# Mutations in a minibinder modelled against C-factor from Decapoda

The surface that this 63-residue minibinder covers on C-factor, from Decapoda, consists of a β-strand, the helices beside it and several nearby loops. All structures and effects described here come from computation and have not been verified by measurement.

Target sequence: MLSRSVLVTGSNRGLGLELVKQISASSTPPEIIIAACRDREKATSLQAVAAKHQNMHIVEIDVSDEASYKTFFEDVEKIVSPKGLSLLINNAGVAPKSTRINMVKWKQMMDTFSVNTVAPLMLTKTLRALLTMAASQTQGNDLSVRRAAVINMSSILGSIADNDQGSIKCCHQIFEC

Starting binder sequence: MSSSGDDILYIEVKFDKDGTITIDVYDDDGDLFASYTFNVGSVKDRKKRYAKFFLLLLDFLNS

Co-folded model of the target and the binder:
């Protein structure tokens, strides 16, 4: 059985959309699927998937905008309580352009770092109470994803580390807080 | 802390340009206790890569 409740960020396109499609079509789907995206009204492919699955909820979040996090928590809490959130998939990300070192701009680097590194940690912190709620309802001592889990996805598309011609290599740091 | 010991797993999934997928599993203490590496083909074979990654993810969710 998949986790009881699953949240996927960046669900409006690409891998995130494919993930929520395959999770909802599983022979043992979760009780609750939360498909998080930046702009619900522009996410027409995601809306079409959600229309076919009563257990799918679309919730808005801009992972780069800390001000949106409180409302996001409240929206997710209403959907998953009292059982909590058993699986968080931090999939939202931006593909940084391959940039030669002499053309690298400070803002470009900070925006990439904010979305790809800072946001997964801060979103996990924001939702931790719901993850703990789900973990406390599962009996057993095994370190398994059936309790609660956070999955951090990193994309290789457009990564600074993909360029051997003098581009700055981006360090990824996904866990720990 | 008062809780049951924060039974939350932290899983890092990394996609490399050569089609390699790395899955690292960390426990509550931050210790790495499992690491898996898979190759799902070239970047151009997206359907095959998504299907193989999804099956691996499902195995983690159900184990």
């Amino acid at each position: 059985m998949l986790s009881r409740s699953v949240l996927v960020t960046g669900s409006n396109r690409g891998l995130g959309l494919e993930l929520v499609k395959q999770i909802s079509a599983s022979s043992t789907p979760p009780e609750i699927i939360i498909a998080a995206c930046r702009d619900r009204e522009k996410a027409t492919s995601l809306q079409a998937v959600a229309a076919k699955h009563q257990n799918m909820h679309i919730v808005e979040i801009d992972v780069s905008d800390e001000a949106s996090y409180k409302t996001f928590f409240e929206d997710v809490e209403k959907i998953v309580s009292p059982k909590g959130l058993s699986l968080l998939i931090n999939n939202a990300g931006v593909a940084p352009k391959s940039t030669r070192i002499n053309m690298v701009k400070w803002k470009q680097m900070m925006d990439t770092f904010s979305v790809n590194t800072v946001a997964p940690l801060m979103l996990t912190k924001t939702l931790r109470a719901l993850l703990t709620m789900a973990a406390s309802q599962t009996q057993g001592n095994d370190l398994s994803v059936r309790r609660a889990a956070v999955i951090n996805m990193s994309s290789i598309l457009g990564s600074i580390a993909d360029n051997d011609q003098g581009s700055i290599k981006c360090c990824h740091q996904i866990f720990e807080c | 802390m008062s809780s049951s010991g924060d039974d939350i797993l932290y899983i890092e999934v990394k996609f490399d340009k050569d089609g390699t997928i790395t899955i690292d599993v960390y426990d509550d203490d931050g210790d790495l206790f499992a690491s898996y590496t898979f190759n799902v083909g070239s970047v151009k074979d997206r359907k095959k890569r998504y299907a193989k990654f999804f099956l691996l993810l499902l195995d983690f969710l159900n184990s």

At the outset, the binder's first strand pairs through backbone hydrogen bonds with the target strand from Ala148 to Ser154. The binder's helix rests on target Leu2, Leu15 and Leu19, while its Asp6 and Asp7 form salt bridges with target Arg128 and Arg147, respectively. Each step mutates the working design, meaning the best design so far, and is judged against it.

## 1. Asp16Glu

Asp16Glu presumably leaves predicted binding on par with the starting design. Asp16, in the binder's first strand, only grazes target Ile156, whereas the longer glutamate packs against it. The added reach brings no evident benefit, and Asp16 stays.

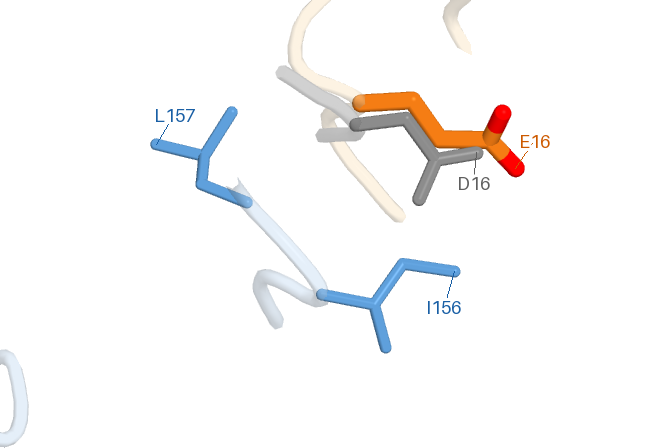
Asp16Glu near target Ile156 and Leu157, with the old side chain in gray, the new one in orange and target residues in blue. The close-ups each come from a single predicted structure, whose polar contacts are dashed; only those that persist from model to model count as bonds in the text.

## 2. Asp7Gly and Asn62Asp

The predicted effect of Asp7Gly with Asn62Asp on binding is an improvement. In the binder's N-terminal loop, glycine gives up the salt bridge to target Arg147 and only brushes its surroundings. At the helix end, Asp62 trades asparagine's hydrogen bond to the target Met1 backbone for a salt bridge with Arg146.

The binder shifts, bringing its Asp6, Ile8 and Asp28 against target Arg128, Ala149 and Leu143, respectively. A more flexible loop and the new charge pair may both help, but their contributions cannot be separated. Both mutations enter the working design.

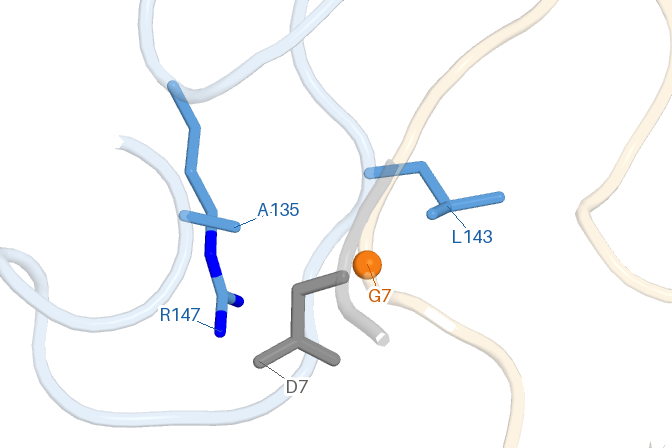
Asp7Gly beside target Ala135, Leu143 and Arg147.

## 3. Lys14Tyr

Introducing Lys14Tyr leaves the predicted affinity essentially unchanged. At this strand position, lysine packs on target Ile156 and tyrosine on Ser154, and binder Asp16 loses its own contact with Ile156. The exchange appears to be even, and Lys14 is retained.

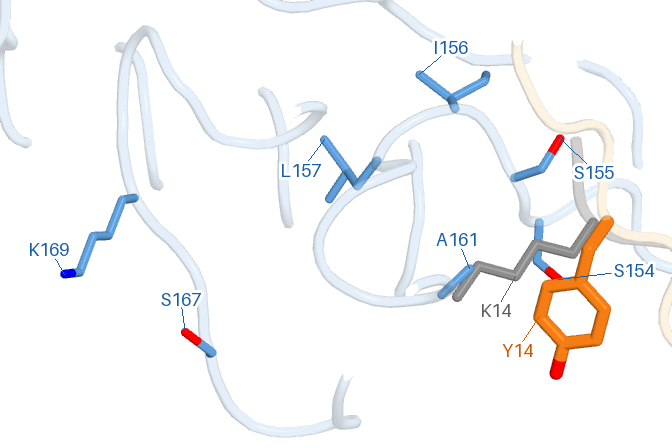
Lys14Tyr with target Ser154, Ile156 and neighboring residues.

## 4. Ile11Tyr and Asp62Gln

For Ile11Tyr with Asp62Gln, the prediction is weaker binding. Tyr11 preserves the strand's hydrogen bonds and its packing on target Ile151, and also reaches Ala149. Neutral Gln62 loses the salt bridge to target Arg146, instead bonding to the Leu2 backbone and touching Ser144 and Val145.

The binder moves, and its Leu9, Asp28 and Leu61 lose contact with target Ala149, Leu143 and Val145, respectively. Either the bulky ring or the missing charge could be responsible. Neither mutation is kept.

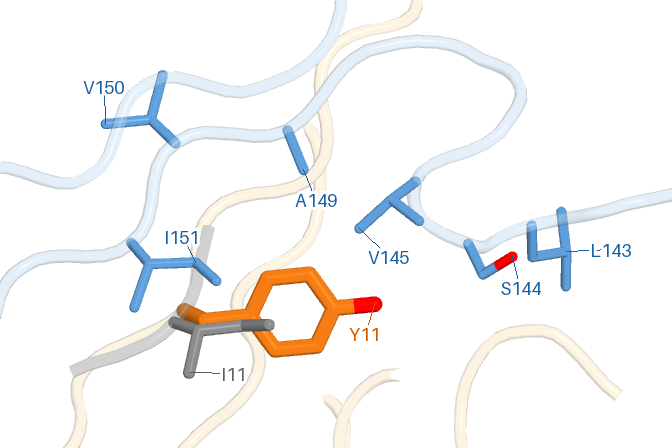
Ile11Tyr among target Val145, Ala149, Val150 and Ile151.

## 5. Asp6Gln and Asp28Trp

The modelled interaction with the target suffers in the Asp6Gln, Asp28Trp variant. Both positions lie in binder loops. Gln6 cannot replace the salt bridge to target Arg128, and Trp28 finds no stable contact where aspartate touched Leu143.

As the binder repositions, its Phe33 reaches target Leu143, but Ile8 leaves target Ala148 and Ala149, and Phe15 loses its backbone bond to target Ser154. Both ends of the paired strand thus appear to loosen. Both aspartates stay.

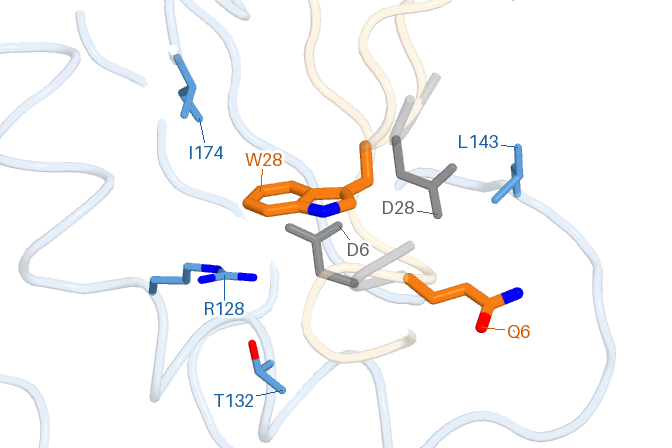
Asp6Gln and Asp28Trp with target Arg128, Thr132, Leu143 and Ile174.

## 6. Lys47His

The predicted affinity with Lys47His exceeds that of the working design. Lys47, in the binder's helix, packs on target Gly14 and Glu18; histidine keeps Gly14 and exchanges Glu18 for Leu15. A compact ring plausibly covers this largely nonpolar spot better than a flexible, charged chain. His47 is carried forward.

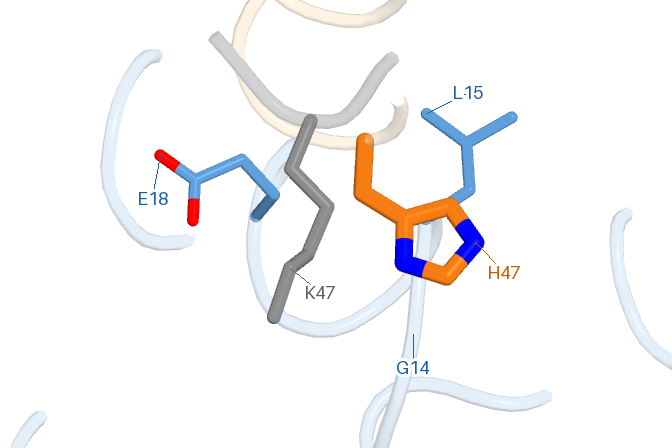
Lys47His against target Gly14, Leu15 and Glu18.

## 7. Leu9Met and Ala51Val

Together, Leu9Met and Ala51Val are predicted to make the binder inferior to the working design. Met9 keeps the strand pairing and the contact with target Ala149, but loses leucine's packing on the Leu143–Val145 loop. In the helix, Val51 meets the same target residues as alanine: Glu18, Leu19 and Gln22.

Binder Tyr50, Leu55 and Leu58 gain packing, while Lys52 loses a hydrogen bond to target Gln22 and Leu61 leaves target Val145. Poorer coverage of the loop may contribute, though neither mutation is tested alone here. The pair is set aside.

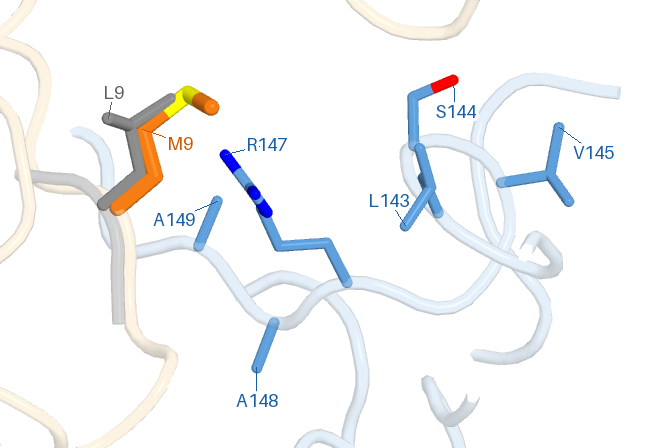
Leu9Met beside target Leu143, Ser144, Val145 and Ala149.

## 8. Ser3Thr

The computed effect of Ser3Thr on binding is neutral. Neither residue makes a lasting target contact from the binder's N-terminal loop, so the extra methyl group probably has nothing to act on. Ser3 remains.

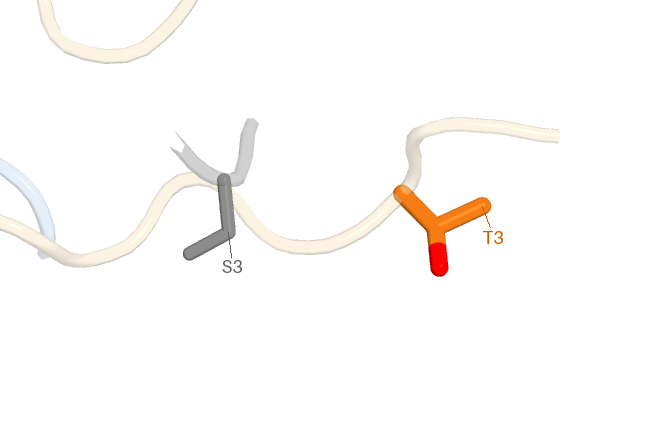
Ser3Thr, with the old binder laid onto the new pose and no target residue close enough to be drawn.

## 9. Tyr50Phe and Ala51Val

Introducing Tyr50Phe and Ala51Val into the helix increases the predicted affinity. Tyr50 scarcely reaches target Leu15, whereas Phe50 packs on both Leu15 and Met153, suggesting that this greasy patch prefers a ring without a hydroxyl. Val51 again keeps alanine's partners.

As in step 7, binder Leu55 gains target Ile23 and Leu58 gains target Ile151, so valine may adjust how the helix sits. Leu58 also reaches target Val145, although binder Phe54 leaves target Leu19 and Ile89, and Phe15 loses a backbone bond to target Ile156. The gain belongs to the pair, and both mutations are adopted.

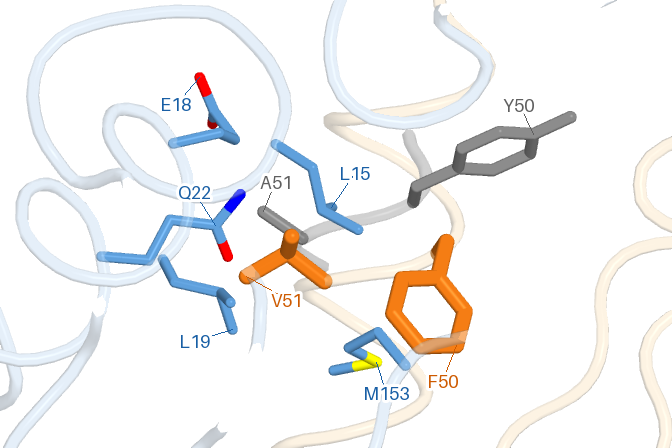
Tyr50Phe and Ala51Val against target Leu15, Glu18, Leu19, Gln22 and Met153.

## 10. Leu58Phe

Leu58Phe likely weakens binding in the model. Leucine packs from the helix onto target Val145 and Ile151; phenylalanine keeps Val145 but exchanges Ile151 for Leu2 and Leu87. Binder Asp62 loses its hydrogen bonds to the backbone of target Val145 and Arg146, even as Asp59 gains a salt bridge to Arg146. The larger ring seems to disturb the fit of the helix end, and Leu58 is retained.

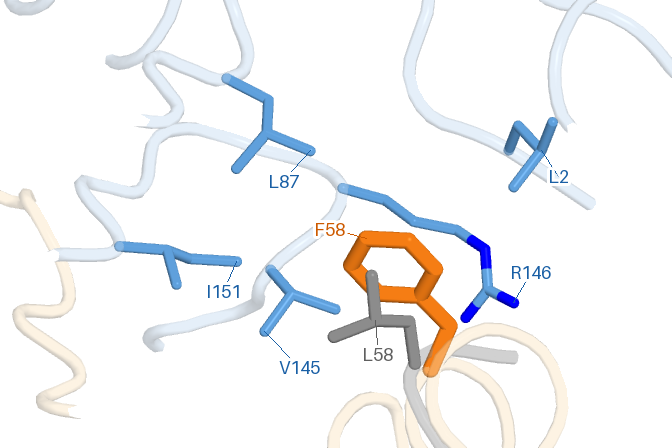
Leu58Phe among target Leu2, Leu87, Val145, Arg146 and Ile151.

## 11. Leu9Met

The predicted interaction is largely unaffected by Leu9Met alone. Methionine maintains the backbone bonds to target Ala148 and Val150 but loses leucine's packing on the Leu143–Val145 loop and Ala149. Binder Asp28 also leaves target Leu143, while Phe15 regains its backbone bond to target Ile156. This side-chain packing is apparently dispensable here, so its loss is an incomplete explanation for step 7. Leu9 stays.

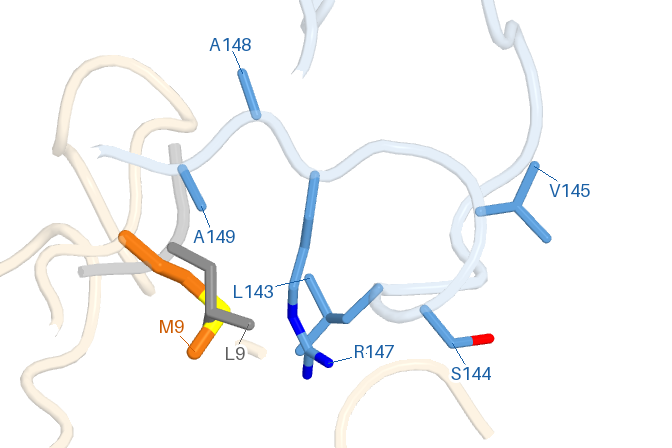
Leu9Met with target Leu143, Ser144, Val145 and Ala149.

## 12. Phe50Trp

The affinity computed for Phe50Trp trails that of the working design. Tryptophan still touches target Leu15 but loses Met153, although binder Phe54 recovers its contact with target Leu19. The indole is probably too large to settle against both Leu15 and Met153, and the mutation is dropped.

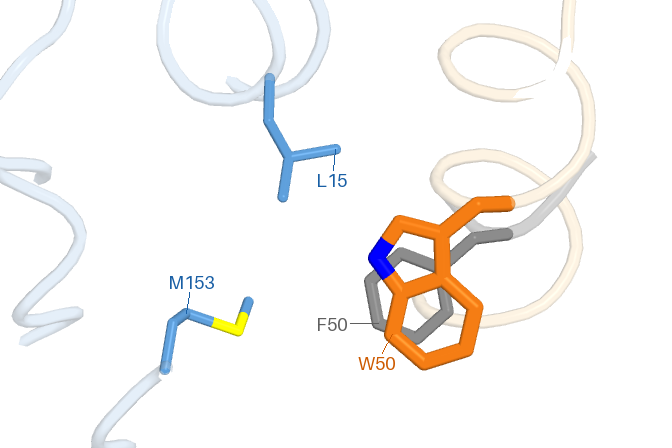
Phe50Trp beside target Leu15 and Met153.

## 13. Phe50Asn

Phe50Asn makes the binder far inferior to the working design in predicted binding. Small, polar asparagine holds on to neither target Leu15 nor Met153. Binder Val51 and Phe54 pick up target Leu15 and Leu19, respectively, but Phe15 loses its backbone bond to target Ser154 and Leu61 leaves target Val145. The size of the drop suggests that nonpolar bulk at position 50 is central to the interface. Phe50 is kept.

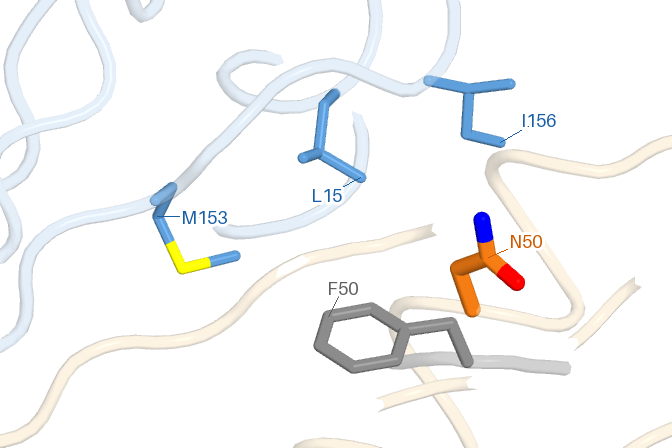
Phe50Asn near target Leu15, Met153 and Ile156.

## 14. Gly7Trp

The expected effect of Gly7Trp on binding is a reduction. Tryptophan packs on target Arg147, which glycine only skims, and binder Tyr10 gains a hydrogen bond to target Arg128. However, binder Asp6, Asp28 and Leu58 lose packing on target Arg128, Leu143 and Val145, respectively. A large side chain in this loop may hinder the fit elsewhere, and Gly7 remains.

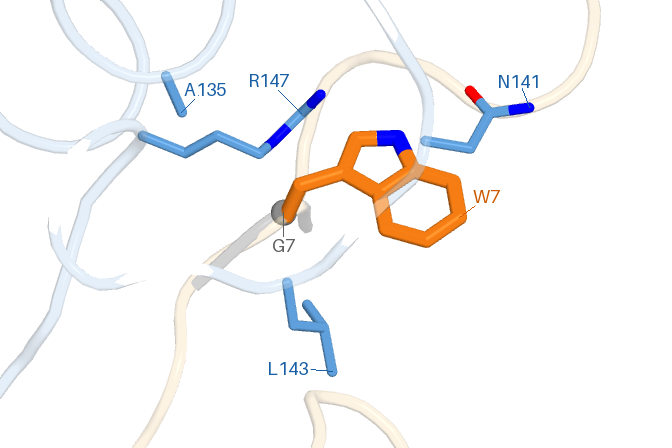
Gly7Trp with target Ala135, Asn141, Leu143 and Arg147.

## 15. Asp16Ile and His47Tyr

Introducing Asp16Ile and His47Tyr leaves the modelled affinity about where it was. Ile16 makes less contact with target Ile156 than aspartate does. Tyr47 keeps histidine's packing on target Gly14 and Leu15 and adds Glu18. Binder Phe15 gains a backbone bond to target Ile156, while Val13 loses a hydrogen bond to target Ser154. Either ring may serve at position 47, unless the two mutations offset each other. The working design is unchanged.

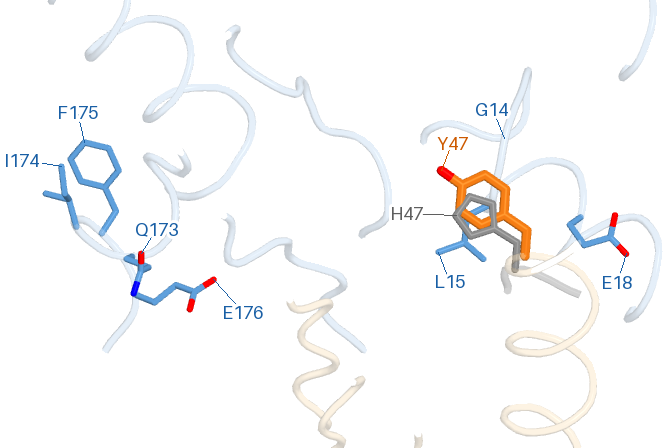
His47Tyr against target Gly14, Leu15 and Glu18, with Gln173 to Glu176 also drawn.

## 16. Leu9Met and Phe15Ile

The forecast for Leu9Met with Phe15Ile is poorer binding. Met9 keeps most of leucine's contacts, apart from target Val145. Ile15 forms backbone bonds to target Ser154 and Ile156 but loses phenylalanine's packing on Leu15 and Met153. Binder Phe54 also leaves Met153, Leu61 and Asp62 loosen from target Val145, and Lys17 approaches the like-charged target Lys169.

Because Leu9Met alone is neutral in this same working design, the missing ring at position 15 is the likelier cause. Neither mutation is adopted.

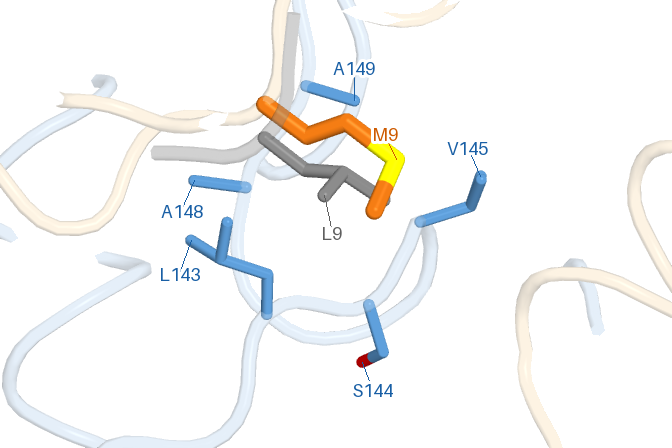
Leu9Met near target Leu143, Ser144, Val145, Ala148 and Ala149.

## The final design

The best design overall is the one reached in step 9, carrying Asp7Gly, Lys47His, Tyr50Phe, Ala51Val and Asn62Asp. It is predicted to bind far better than the starting design, and its interface is modelled with confidence.

Final binder sequence: MSSSGDGILYIEVKFDKDGTITIDVYDDDGDLFASYTFNVGSVKDRHKRFVKFFLLLLDFLDS

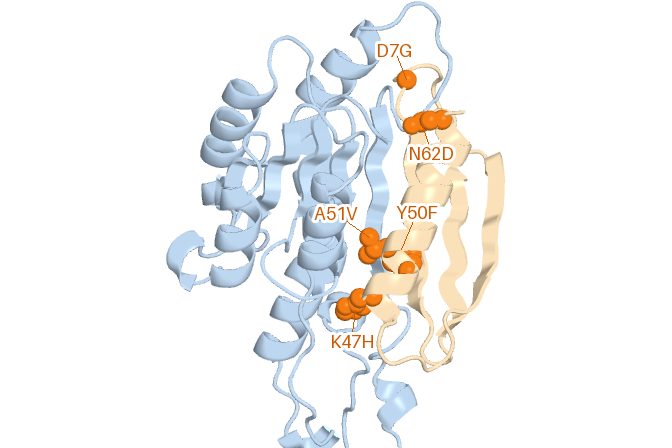
The final complex, with the target in pale blue, the binder in pale orange and side chains that differ from the start as orange spheres.

## What the predictions favor

The predictions favor a binder that pairs with the target's Ala148–Ser154 strand through the backbone of positions 9, 11, 13 and 15, and covers the adjacent nonpolar surface. Target Leu15 and Met153 are best served by phenylalanine at binder positions 15 and 50, with histidine, or possibly tyrosine, at 47. Further along the helix, Val51 and Leu55 cover the target helix around Gln22, and Leu58 suits target Val145 and Ile151.

At the edges, the favored designs place Asp6 and Asp62 opposite target Arg128 and Arg146 and keep glycine at 7, although the aspartates are changed only alongside other mutations. Binder positions 3, 9, 14 and 16 appear tolerant of the substitutions tried.

The changes to avoid are a small polar or oversized residue at 50, aromatic bulk at 7 or 58, and probably the loss of the ring at 15. A new local contact is predicted to be worth little when it loosens the strand pairing or the fit against the target's Leu143–Arg146 loop.